# Side-chain changes in a minibinder against a peptidase C39 domain

The site on this peptidase C39 domain-containing protein from an Acidobacteriota bacterium mixes exposed aromatic and aliphatic side chains with charges of both signs. A binder has to cover the nonpolar patches without burying a charge that lacks a partner. All structures and binding outcomes here are computational predictions, and none comes from an experiment.

Target sequence: MTNTVKPSKPPFIKQETPDSCVPACLRMIFAGYGLSVSERELRELCDCTFMGTDALQTVRVAHQYGFLNSAKHTLTINELSAIVSDGNLPIAFLELSLVNGGYAPHAVIVLDVTPFSIAVIDPDVGERLIPREAFLVAWKWRHNLAILVLP

Starting 91-residue minibinder: MREADPAFGNFTPEQFRRLSEAHDRLNDERVYEYVAYVRVGGSMNKEAGRLFLQAIIDGDEERFDRLAEKYGKDPEFKRKVEEALRRLARQ

This is the structural model for those sequences.
């Protein structure tokens, strides 16, 4: 059963360090639910390092803020599309080192899935379109990992 | 495919397909190993990161392993790879 409370589209709040993409995604999603939390607090709770924040820590932190139905998932692209169409804001984990030479793990909030691109909020640059093929490969190398933050 | 997104660089559809196929040939532990070495390589030594990635695209596991041995002689490199592997295994 999906919950009935959906987040508003979050404001863009840029990540404060090169490694804080996950804390920044959480901050934006929390803002979409009306909860304001600093990135510094989230970085500390997420144990954020140059290797980023792992999915289990991300879920644990969401639970600490009362999002008790939050969980990590391995999804197909169609399941991701369905989640977004239902009004939710999944965080997708991407291995950018393999597709654009980035060295840090990256995470984005998914806004829409189209035949040609994935619309996201990228915590480093804001809203952007990622070419579908690039998204799918980068996501595949993280086992199609997504986190759904739910009250 | 949009050509206007500079974050996704010079990779062609063929290179994306090769990366997808490389993933499909690996078990989870090898996937984590490849990711760890590419990330740490990219963060500490851009040439190392490029060489690891090239080996993956070429499907050349033996070349990847030779590179891992070469760069793994640096204790800081090895320590960072071990940390990356621990975090990946917790996914």
């Amino acid at each position: 059963m999906t919950n009935t409370v959906k987040p508003s589209k979050p404001p863009f709040i840029k990540q404060e360090t090169p490694d804080s993409c996950v804390p920044a995604c959480l901050r934006m999603i929390f803002a979409g639910y009306g909860l304001s939390v600093s990135e510094r607090e989230l970085r500390e709770l997420c144990d954020c390092t140059f290797m980023g924040t792992d999915a289990l820590q991300t879920v644990r932190v969401a639970h600490q803020y009362g999002f008790l139905n939050s969980a990590k998932h391995t999804l197909t692209i169609n399941e991701l599309s369905a989640i977004v169409s239902d009004g939710n804001l999944p965080i997708a984990f991407l291995e950018l080192s393999l597709v654009n030479g980035g060295y840090a793990p990256h995470a984005v909030i998914v806004l829409d899935v189209t035949p040609f691109s994935i619309a996201v909020i990228d915590p480093d640059v804001g809203e952007r379109l990622i070419p579908r093929e690039a998204f799918l490969v980068a996501w595949k190398w993280r086992h199609n990992l997504a986190i759904l933050v739910l009250p | 495919m949009r050509e206007a997104d500079p974050a996704f660089g010079n990779f062609t559809p063929e290179q994306f397909r090769r990366l997808s196929e490389a993933h499909d040939r690996l078990n989870d532990e090898r996937v984590y190993e490849y990711v760890a070495y590419v990330r740490v390589g990219g963060s500490m030594n851009k040439e190392a990161g490029r060489l690891f990635l090239q080996a993956i695209i070429d499907g050349d596991e033996e070349r990847f392993d030779r590179l891992a041995e070469k760069y793994g002689k640096d204790p800081e490199f090895k320590r960072k790879v071990e940390e990356a592997l621990r975090r990946l295994a917790r996914q």

Each variant is built on and compared with the current lead, initially the starting design. Target residues are labelled as such, and all others belong to the binder.

## A7->M/R39->D/K80->R

Predicted binding is sharply reduced, and no reliable complex emerges. In the lead, the backbone of loop residue A7 hydrogen-bonds to target N100, and K80 in helix 5 rests on target F50. R39 in helix 2 lies against target M51 and P105 and forms a salt bridge with target E95. Aspartate would replace that attraction with repulsion, a plausible cause, although its effect is not isolated.

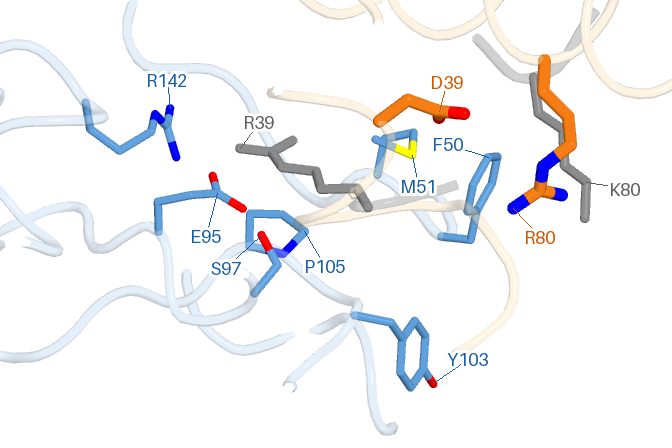
R39->D and K80->R near target F50, M51 and E95, overlaid on the earlier pose, with old side chains gray, new ones orange and target residues blue. Here and below, any dashes link polar atoms that lie close in one sampled model; the text follows the consensus of the predictions, so the two can differ.

## M1->E/K80->Q

Predicted binding is essentially unchanged. The N-terminal methionine only grazes target P131, and glutamate finds no lasting partner. Q80 gives up most of the lysine's contact with target F50, suggesting that this contact contributes little.

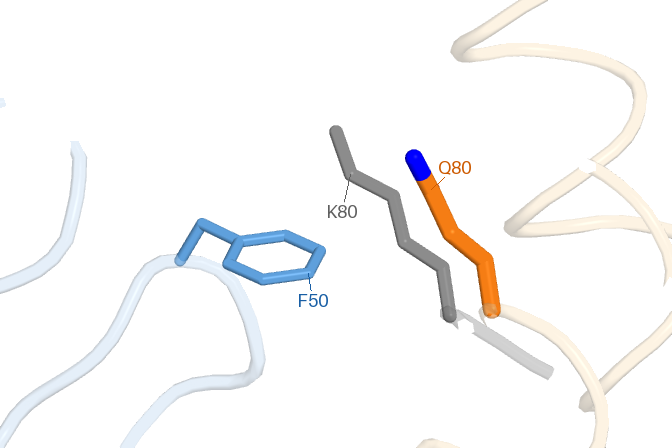
K80->Q beside target F50.

## D28->E/E83->R/R90->K

This variant comes out level in the prediction. K90 in helix 5 keeps the salt bridge that arginine makes with target D54, so either cation appears to serve. Neither E28 nor R83 engages the target steadily, and their predecessors scarcely do.

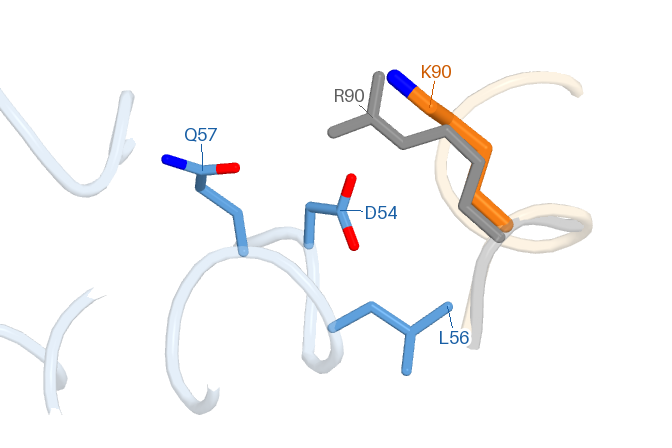
R90->K with target D54, L56 and Q57.

## A7->R/L19->Y

The pair is computed to be unfavorable. R7 trades the backbone hydrogen bond to target N100 for packing on target N100 and Y103 and a salt bridge with target D124. In helix 1, Y19 shifts from target V137 to target L98, hydrogen-bonding to its backbone, and keeps its own backbone bond to target W141. These reasonable-looking contacts do not explain the decline.

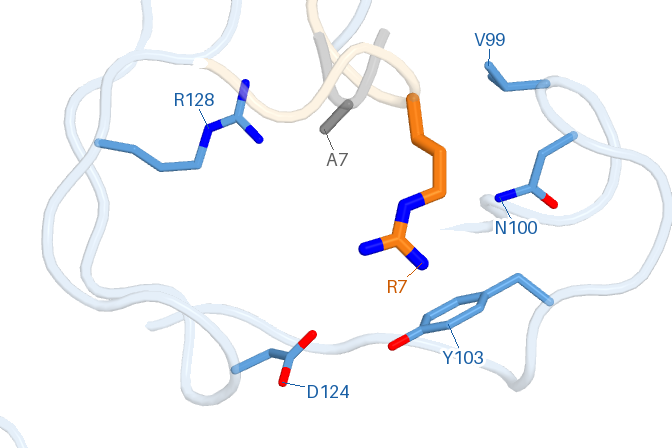
A7->R near target N100, Y103 and D124.

## D5->A/I56->Y

The variant falls far behind in the prediction, with no dependable binding mode. Alanine cannot form the salt bridge between loop residue D5 and target R128. In helix 3, tyrosine puts a large ring where I56 fits against target W141, which may crowd the interface. Either change could be responsible.

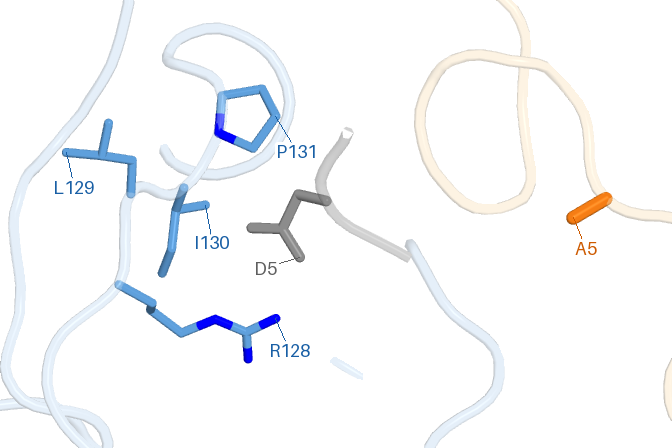
D5->A near target R128, overlaid on the earlier pose.

## M1->Y/D28->Y/V31->W

These changes are computed to be strongly unfavorable. Y1 moves from the vicinity of target P131 onto target F116, while Y28 finds no partner. W31 in helix 2 retains valine's contact with target W141, adds a hydrogen bond to its backbone and reaches target H143. At the C-terminus, Q91 loses its backbone bond to target K72. The added bulk may disturb how the binder sits, but no single cause stands out.

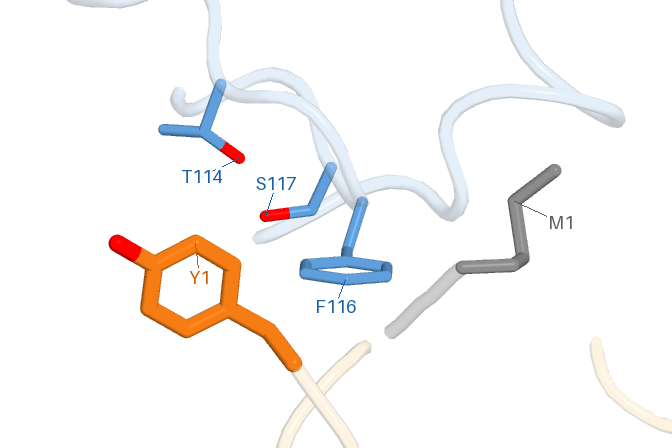
M1->Y near target T114, F116 and S117, with the old binder overlaid on the new pose.

## M1->I/D24->E

Predicted binding is reduced. I1 makes no sustained contact, and E24 in helix 1 preserves aspartate's salt bridge to target K140 while also packing against it. A longer, more flexible acid may cost more to hold in place, but the contacts show no clear defect.

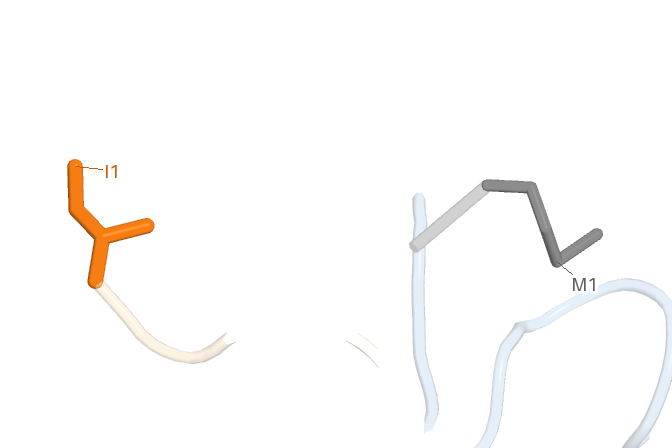
M1->I, with no target residue close enough to be drawn.

## F11->L/R17->L/H23->V

The prediction puts this variant behind. Leucine at loop position 11 still touches target V99, and L17 loses arginine's marginal contact with target E133. In helix 1, V23 stays against target K140 and W141 but cannot reproduce histidine's hydrogen bond to the target K140 backbone. That loss may matter, as may the removal of the F11 ring.

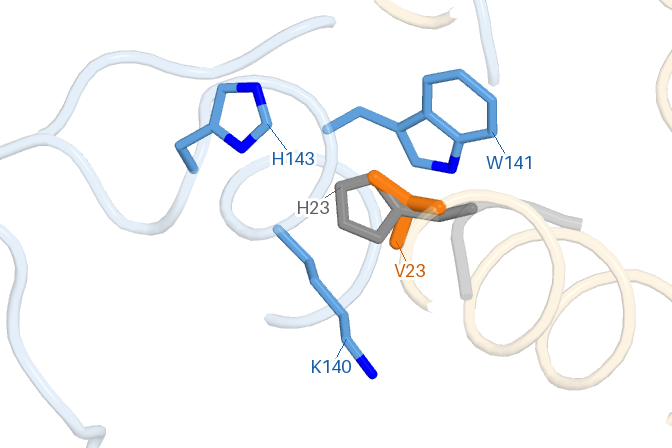
H23->V with target K140, W141 and H143.

## Q15->R/S43->Y

Predicted binding is improved, and both changes enter the current lead. At position 43 in helix 2, serine touches target Y103, whereas tyrosine spans target F50 and Y103. V40 also gains contact with target F50, and R39 hydrogen-bonds to the target M51 backbone. Fuller coverage of these aromatic rings is the likelier explanation, since R15 merely brushes target V99, where glutamine has no steady contact. The gain comes despite loss of the salt bridge from D5 to target R128.

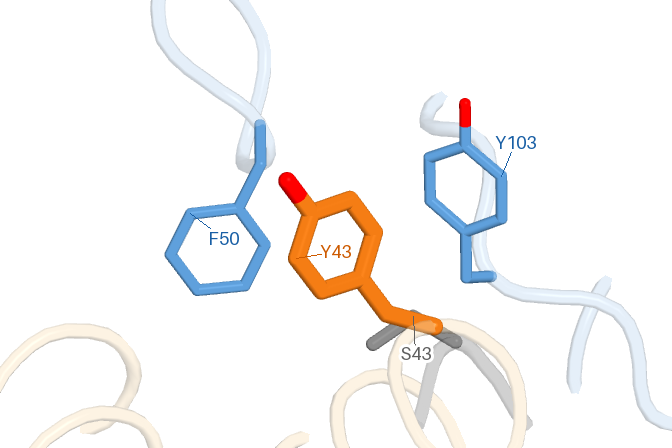
S43->Y with target F50 and Y103.

## E3->V/A22->F

The computed outcome is neutral. V3 drops glutamate's faint contacts with target D124 and V125. F22 in helix 1 packs on target W141, which alanine hardly reaches, but Y34 loses that same residue and L19 loses target L98. The large ring may simply exchange one contact for others.

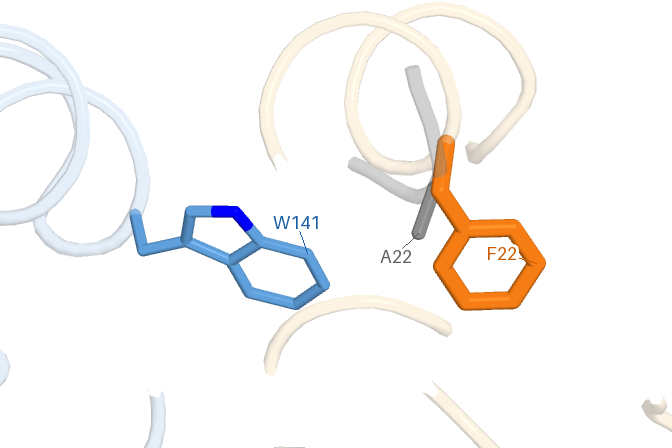
A22->F beside target W141.

## S20->T/L26->F

The variant and the current lead are about even in the prediction. T20 in helix 1 replaces serine's hydrogen bond to target K140 with packing, and F26 loses the loop leucine's contact with target W141. Meanwhile D5 regains its salt bridge with target R128 and forms a backbone hydrogen bond with target L129, possibly offsetting these losses.

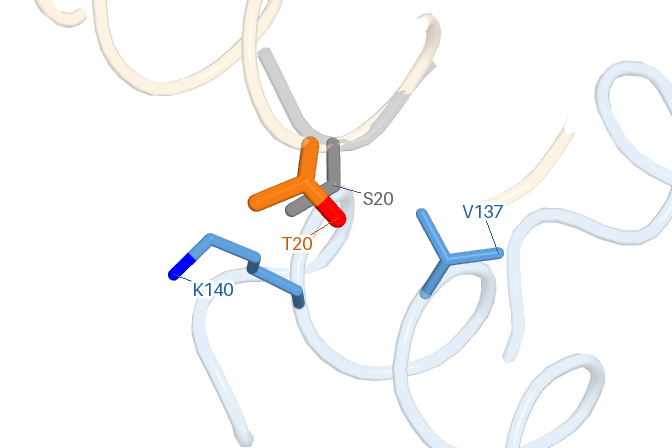
S20->T with target V137 and K140.

## F16->R/A22->V

This pair comes out ahead in the prediction and is carried forward. In helix 1, F16 covers target A134 and V137, while R16 lies along target E133 and A134. Its charge suits the acidic neighbor, though no salt bridge is seen. F11 now packs on target A134 and V137, keeping that nonpolar patch covered. V22 reaches target W141 without the losses seen alongside F22, so a compact side chain may fit better. The two contributions cannot be separated.

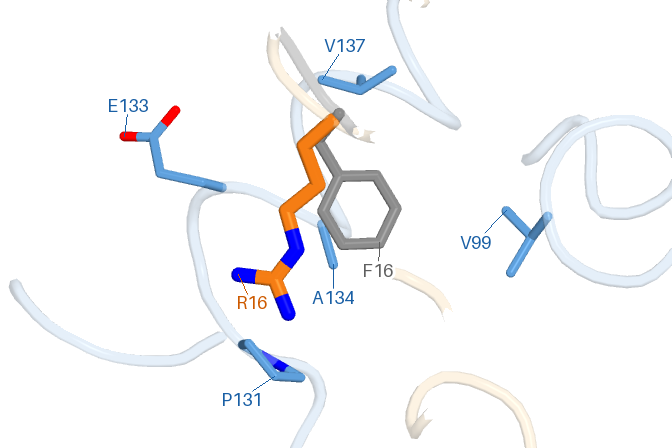
F16->R with target E133, A134 and V137.

## V38->H/Y43->Q

Here predicted binding is reduced. In helix 2, V38 packs on target S97 and L98, whereas histidine hydrogen-bonds to target E95 and S97 and still touches target L98. Q43 keeps contact with target F50 and Y103 but has no ring, and V35 loses target W141. The new polar bonds may not repay the cost of shedding water and losing nonpolar surface.

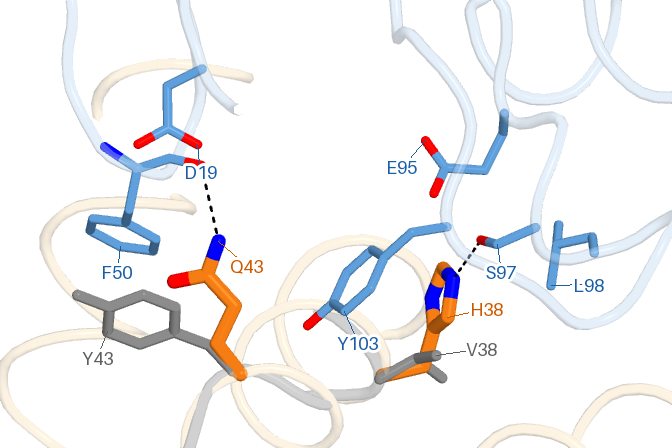
V38->H and Y43->Q near target F50, E95, S97, L98 and Y103.

## N10->Q/V31->I/Y32->D

The combination is computed to be favorable and becomes the current lead. I31 keeps valine's contact with target W141 and extends to target H143, with much less bulk than the earlier tryptophan. D32 hydrogen-bonds to target H143, whereas Y32 has no steady contact in the preceding lead, and D28 also settles against that histidine. Loop residue Q10 only skims target V99 and N100, so the helix 2 changes probably account for more of the gain.

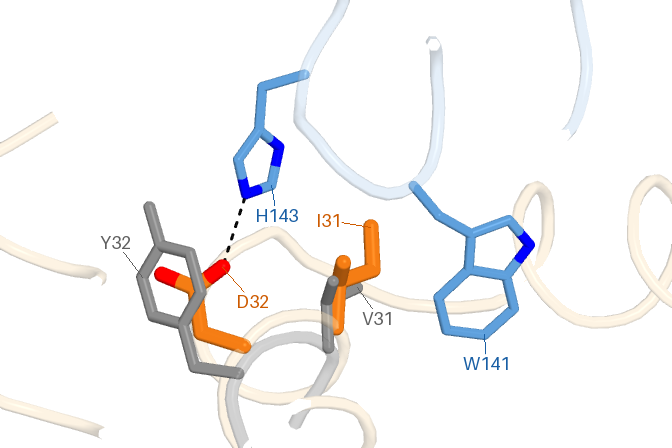
V31->I and Y32->D with target W141 and H143.

## D5->P/Y34->W

The prediction is strongly unfavorable and yields no trustworthy pose. Proline removes the salt bridge to target R128 and constrains the loop, while tryptophan enlarges a helix 2 ring that already rests on target W141. Since an earlier variant improves without that salt bridge, crowding or altered loop shape seems more likely.

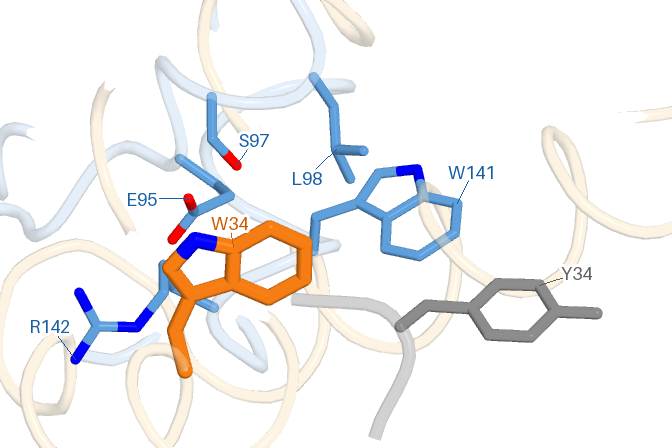
Y34->W near target E95, S97, L98 and W141, overlaid on the earlier pose.

## A7->E/D28->L/V38->L

These changes leave predicted binding about where it stands. E7, like alanine, stays at the margin near target R128, and L28 loosens aspartate's contact with target H143. L38 keeps target S97 and adds target L98, while L26 loses target W141. Position 38 thus appears to tolerate a larger aliphatic side chain.

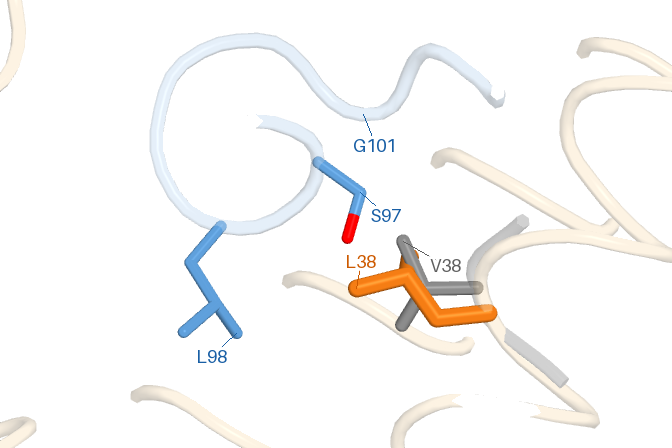
V38->L with target S97, L98 and G101.

## P6->Y/L19->V

No appreciable difference is predicted. Neither residue at loop position 6 holds on to the target. V19 retains leucine's contact with target L98 and its backbone bond to target W141, and adds packing on target V137 and W141. Either aliphatic residue seems adequate.

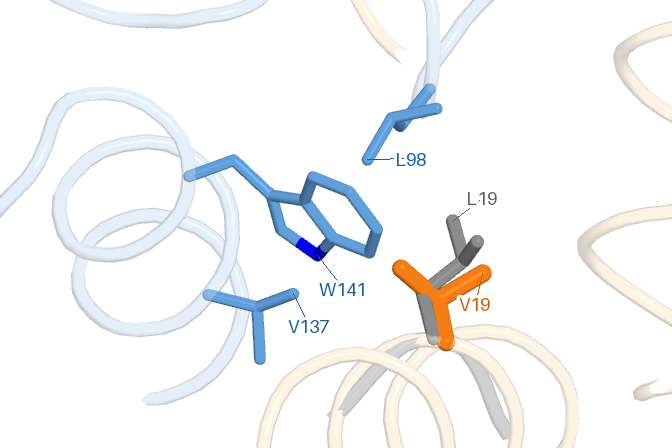
L19->V with target L98, V137 and W141.

## The resulting design

The best design carries N10->Q/Q15->R/F16->R/A22->V/V31->I/Y32->D/S43->Y. It comes out far ahead of the start in the prediction, with a confidently modelled interface.

Final sequence: MREADPAFGQFTPERRRRLSEVHDRLNDERIDEYVAYVRVGGYMNKEAGRLFLQAIIDGDEERFDRLAEKYGKDPEFKRKVEEALRRLARQ

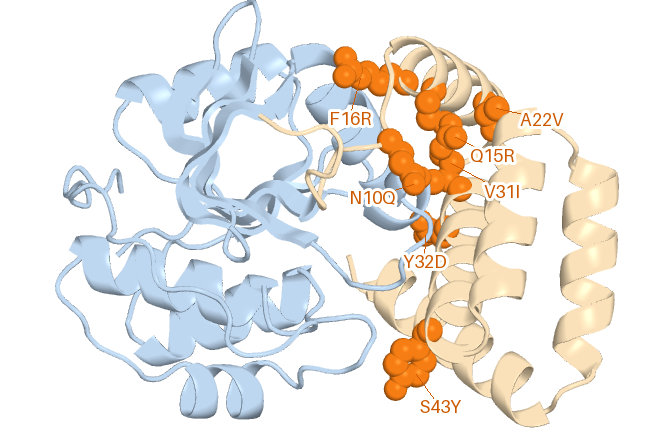
The final complex, with the target pale blue, the binder pale orange and side chains that differ from the start as orange spheres.

## What the predictions favor at this site

The predictions favor enclosing target W141 with compact aliphatic side chains at 22, 31 and 56, alongside H23 and Y34. They also favor aromatic coverage elsewhere: F8 and F11 over the patch around target V99 and A134, and Y43 against target F50 and Y103. Positions 19 and 38 suit leucine or valine.

The preferred polar partners are R39 for target E95, H23 and D24 for target K140, D32 for target H143, R87 for target D47, and arginine or lysine at 90 for target D54. Arginine also suits position 16, beside target E133.

The main things to avoid are an acid at 39 and larger aromatics at 31, 34 or 56. Replacing D5 also warrants caution. Each of these accompanies a large predicted loss, though always with other changes, so the individual assignments remain inferences. Extra contacts alone are a poor guide, since several variants gain them and still come out behind in the prediction.